Side-chain replacements in a minibinder against an Oceanospirillaceae diguanylate cyclase

The target was a diguanylate cyclase from Oceanospirillaceae: MAEINHLKDKLQHQATHDVLTGLYNRRFLEEQAEKVFTDFTNSPISILMIDIDHFKKVNDKFGHKTGDDVLQLLAKVMTDERDNNDIVCRYGGEEFLILLPHHPSEQGYQKAEHIRIQYEREVAARFPEAKENSISIGLATSPNNGISFDAAYQAADKALYAAKHSGRNRTIMADATPKKI

The starting design was a minibinder of 67 residues: MARLSPAERRARRLLAYLAEDLRYSTRDPEGRRLYRAFVAAFDRHGPNSPETRRAYREFYRYMRRRR

The site comprised a helical stretch of the target bearing E34, F37, T38 and F40, with D39 alongside, together with H102, the segment from P143 to A151 and the C-terminal tail. In the starting complex, binder residues A11, L14, F38, F42, P47, T52 and Y56 surrounded target F40, while Y60, on the binder's third helix, lay against target F37, T38, I147 and S148. All structures and outcomes described here were computed rather than measured, and real binding may differ. Each mutant was made from, and compared with, the best design so far, called the incumbent.

The first mutant, R to L at position 27, ranked lower than the starting design. This binder loop arginine had made no persistent contact with the target, and the mutant could not be placed with confidence, so the contacts did not explain the loss.

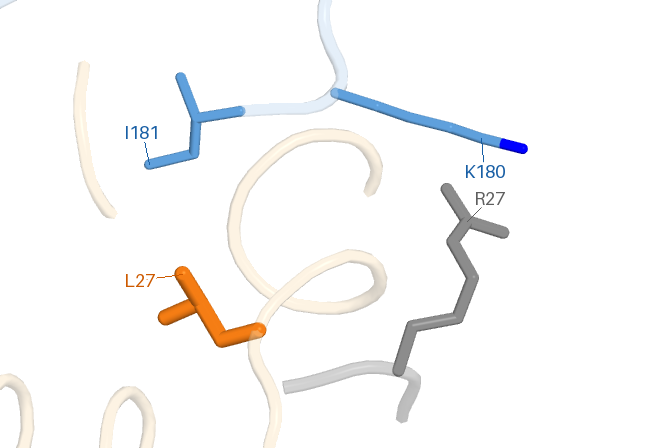
R to L at position 27, overlaid on the incumbent's pose near target K180 and I181, with the old side chain gray, the new one orange and target residues blue. Throughout, dashed lines are the polar contacts of just the one model drawn; the discussion ignores those that don't recur across predictions.

Replacing R with K at position 53 and Y with R at position 56 also lowered the ranking. On the third helix, binder R53 had formed a salt bridge with target D39, and Y56 had rested against target T38 and F40. No reliable pose emerged for the mutant. Lysine preserved the positive charge, so exchanging an aromatic ring for arginine beside F40 was the likelier cause, although the pair did not separate the effects.

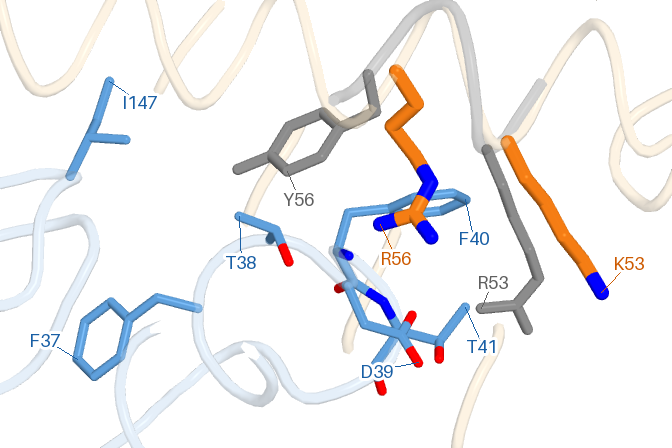
Y to R at position 56 and R to K at position 53, overlaid on the incumbent's pose beside target T38, D39 and F40.

A mutant combining D to W at position 21, F to V at position 42 and R to V at position 66 was predicted to bind more weakly. Binder D21 and R66 had both touched target I181, with R66 also hydrogen bonding to its backbone, and F42 on the second helix had bordered target F40. The new arrangement was uncertain. Either a thinner enclosure of F40 or a disturbed hold on the tail could have been responsible.

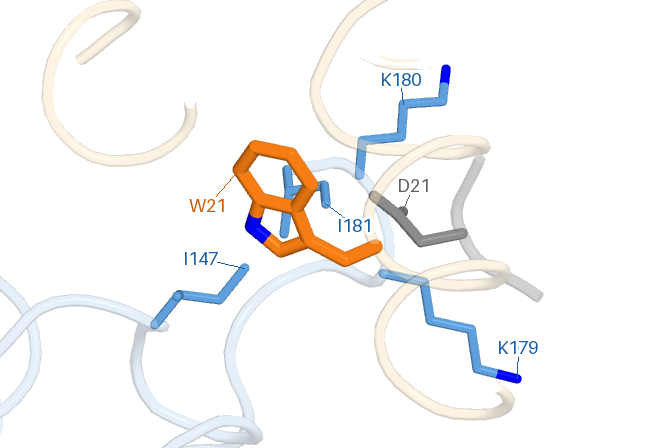
D to W at position 21, overlaid on the incumbent's pose near target I147 and K179 to I181.

With P to V at position 47, the design ranked higher and became the incumbent. Valine met target F40 from the loop before the third helix, as proline had. Elsewhere, binder R10 gained contacts with target S43 and P44, including a hydrogen bond to the S43 backbone. The branched side chain, or a less constrained loop, may have let the binder settle more closely.

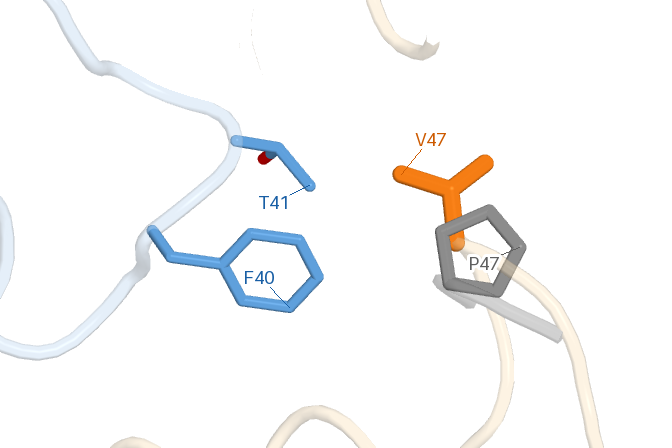
P to V at position 47, beside target F40 and T41.

The next mutant carried D to R at position 21, Y to H at position 60 and M to F at position 63, and ranked far lower. Binder D21 and M63 had lain against the target's tail, while Y60 had spanned target F37, T38, I147 and S148 and hydrogen bonded to the backbone of F149. Losing that broad contact was a plausible cause, but with three replacements and no dependable pose it could not be singled out.

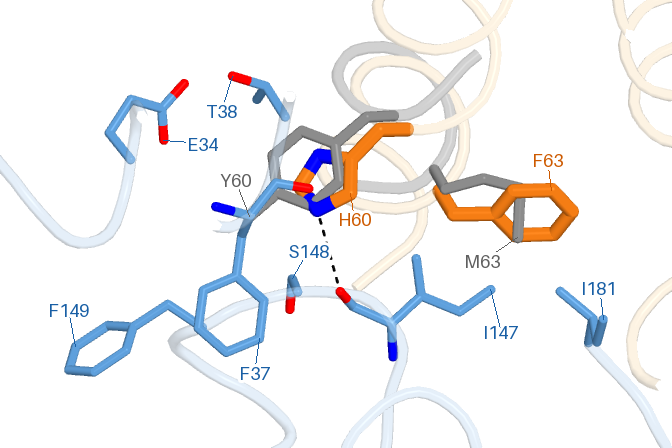
Y to H at position 60 and M to F at position 63, with target F37, T38, I147 to F149 and I181.

Predicted binding was far weaker after E to P at position 20, V to A at position 47 and R to Q at position 57. In the incumbent, E20 had paired with target K179, V47 had touched target F40, and R57 had touched target T38. The mutant's placement was unresolved. Proline may have distorted the first helix while removing a salt bridge, and alanine offered F40 less surface.

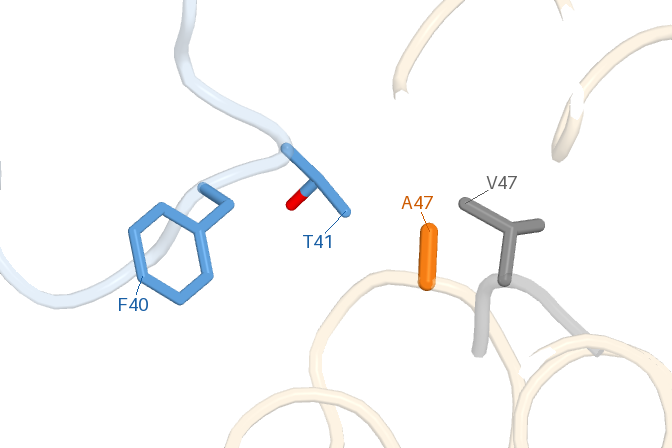
V to A at position 47, beside target F40 and T41.

On its own, Y to L at position 60 ranked far below the incumbent. The tyrosine had linked the target's helix to the segment around I147, and the leucine mutant had no trustworthy pose. Leucine has neither a flat ring nor a polar group to offer the target F149 backbone, suggesting that hydrophobicity alone was insufficient here.

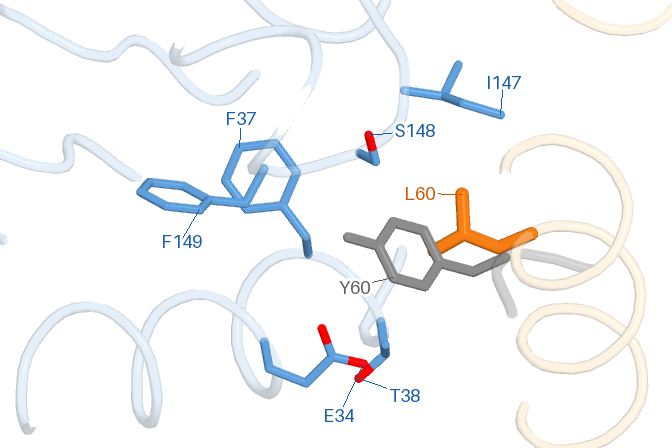
Y to L at position 60, among target F37, T38 and I147 to F149.

The replacement of R by E at position 53 was predicted to weaken binding greatly. It put a negative charge where arginine had paired with target D39. Repulsion between the carboxylates was a reasonable inference, although the complex was too uncertain to show it.

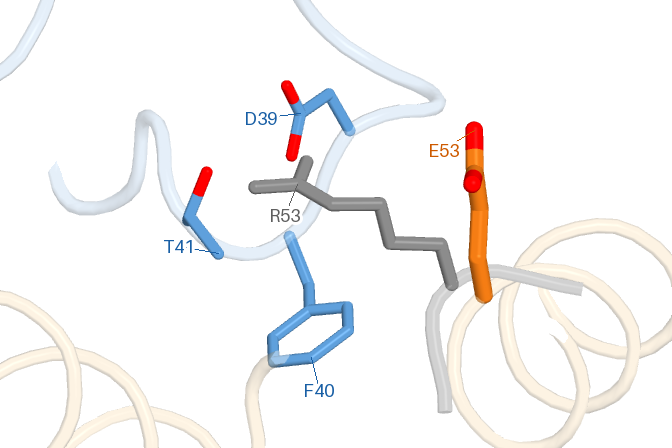
R to E at position 53, near target D39, F40 and T41.

T to P at position 52 ranked far higher and was carried forward. Proline kept threonine's contact with target F40, and new contacts joined binder L14 to target S43, binder R53 to target F40 and binder Y56 to target D39. Binder R10 meanwhile lost hydrogen bonds to target T41, S43 and H102. Proline is often tolerated near the start of a helix, and here it may have steadied the third helix while making the surroundings of F40 less polar.

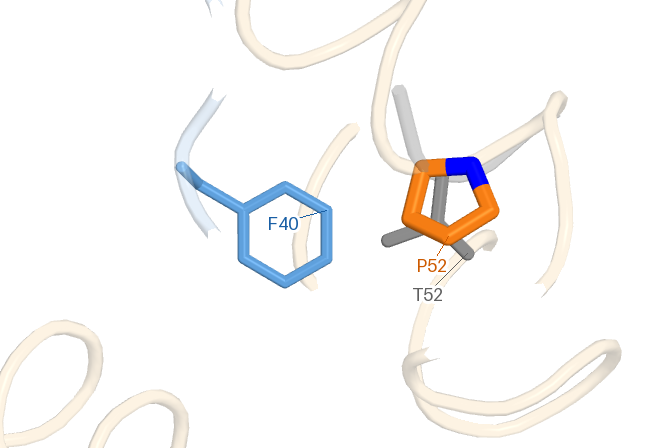
T to P at position 52, against target F40.

Changing A to L at position 11 sent the ranking far lower. The alanine, on the first helix, had touched target F40 directly, and no convincing pose was found with leucine. The pocket probably had room for a methyl group at this point and little more.

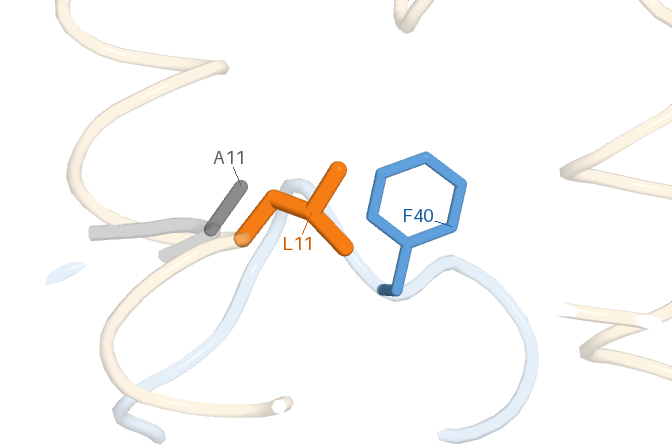
A to L at position 11, against target F40.

Y to H at position 60, now made alone, was predicted to bind more weakly. Histidine stayed against target T38 and S148 and hydrogen bonded to the backbones of F37 and I147, but lacked tyrosine's packing against those two residues and its bond to F149. The salt bridge from binder R61 to target E34 also disappeared. The penalty was milder than with leucine, consistent with a smaller polar ring filling part of tyrosine's role.

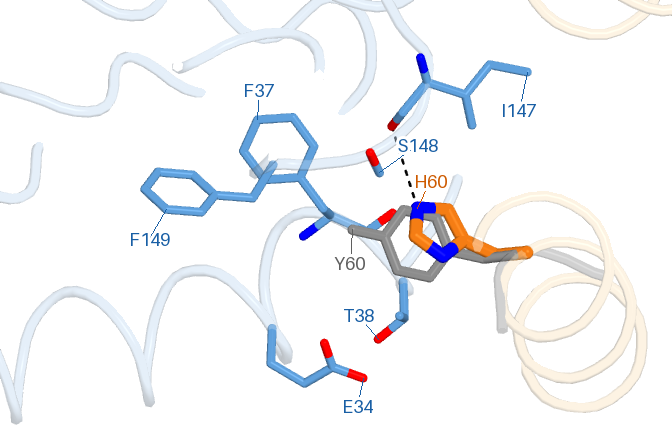
Y to H at position 60, among target E34, F37, T38 and I147 to F149.

The reversion of V to P at position 47 ranked far lower. Proline still touched target F40, but binder Y56 lost target D39 and binder R64 lost target S148, despite gains by binder R10 and Y17. Valine was thus preferred with either threonine or proline at position 52, perhaps through its effect on the shape of the loop.

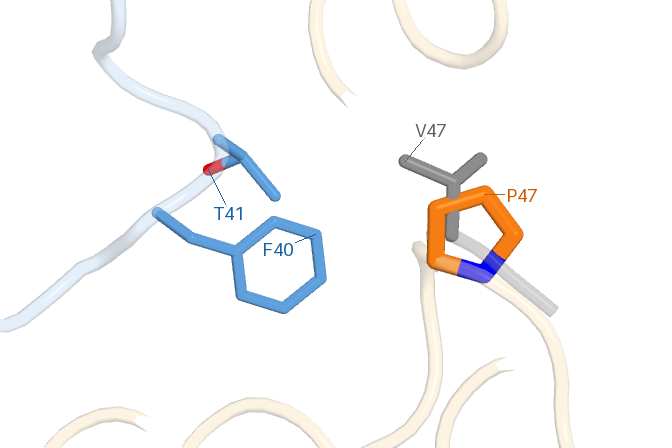
V to P at position 47, beside target F40 and T41.

Pairing V to Y at position 47 with M to L at position 63 gave far weaker predicted binding. Tyrosine kept the contact with target F40 and reached T41, hydrogen bonding to its backbone, while leucine sat against target I147, which methionine had only grazed. However, binder R10 lost its packing against target H102, as did binder R64 against target S148. The larger ring may have shifted the binder, though neither replacement was tested alone.

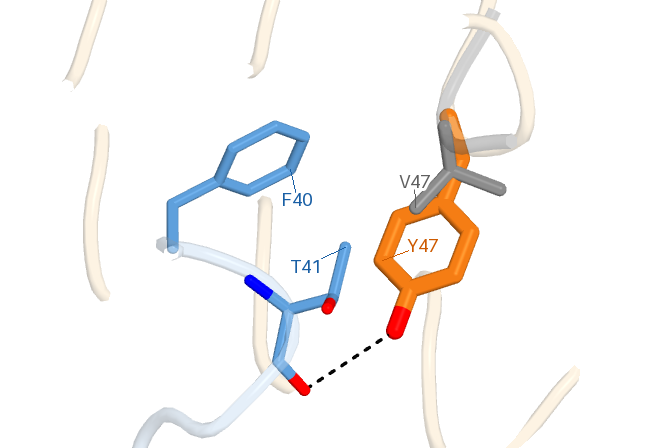
V to Y at position 47, beside target F40 and T41.

R to K at position 53 together with R to E at position 67 ranked higher, and both were retained. Lysine preserved the salt bridge to target D39 and the contact with F40. At the binder's C terminus, where arginine had had no stable partner, glutamate lay against target G146, I147 and A151 and hydrogen bonded to the backbones of I147 and S148 and the S148 side chain. Binder F59 and M63 also closed on target I147, while binder Y56 lost target D39. The new hydrogen bonds suggested a benefit from glutamate, a good acceptor, but its contribution was not isolated.

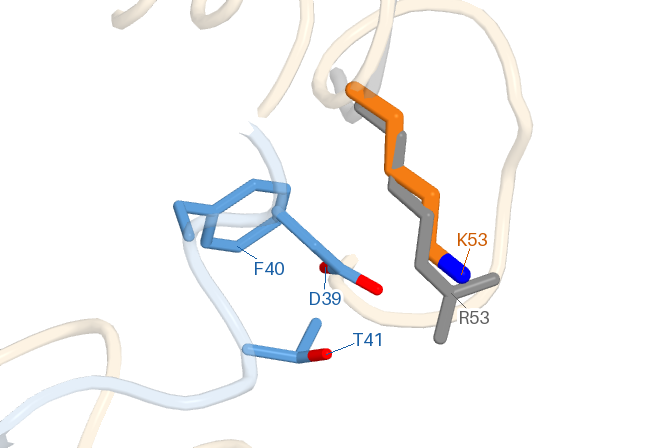
R to K at position 53, near target D39, F40 and T41.

A mutant with Y to F at position 17, R to P at position 27 and A to E at position 40 was predicted to bind more tightly and replaced the incumbent. On the first helix, phenylalanine kept tyrosine's contacts with target P143 and N144 and added K179. Binder positions 27 and 40 had no lasting target contact before or after. Binder D21 came against target K179, and both D21 and L22 hydrogen bonded to the target K180 backbone, while binder L18 and F59 lost target I147 and binder Y24 lost K179. A better seated tail may have explained the gain, which could not be assigned to one replacement.

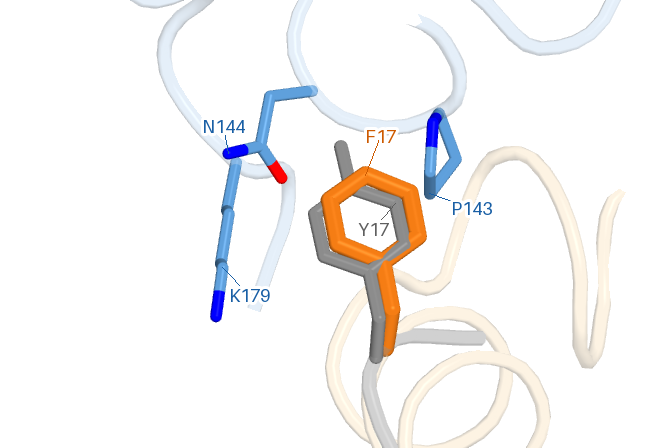
Y to F at position 17, with target P143, N144 and K179.

This mutant was the best design overall, ranking far above the start with a confidently predicted interface. It carried F17, P27, E40, V47, P52, K53 and E67: MARLSPAERRARRLLAFLAEDLRYSTPDPEGRRLYRAFVEAFDRHGVNSPEPKRAYREFYRYMRRRE

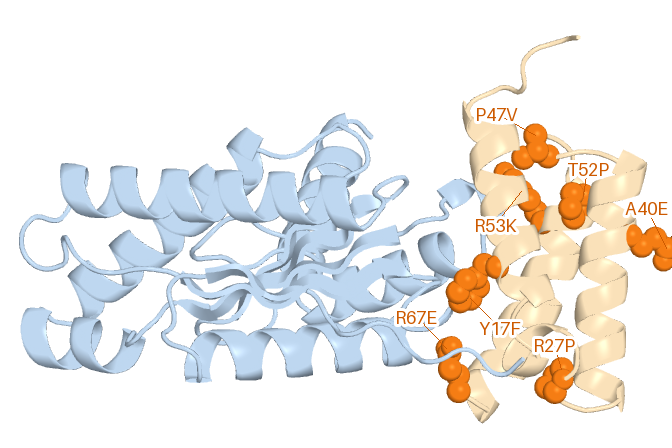
The final complex, with the target pale blue, the binder pale orange and side chains that differ from the start as orange spheres.

Taken together, the predictions favored a close, largely nonpolar pocket for target F40, built from a small residue at binder position 11, valine at 47 and proline at 52, alongside L14, F38, F42 and Y56. They favored tyrosine at position 60, spanning target F37 and I147 and bonding to the F149 backbone, and a positive side chain at 53 opposite target D39. With support only from combined replacements, they also favored glutamate at 67 beside target S148 and phenylalanine at 17 near target P143 and K179, with binder residues 20 to 23 holding the tail. They disfavored leucine at 11, a negative charge at 53, proline at 47, and leucine or histidine at 60. Alanine or tyrosine at 47, valine at 42, arginine at 56 and proline at 20 appeared only in lower-ranking combinations and were therefore suspect, though less firmly.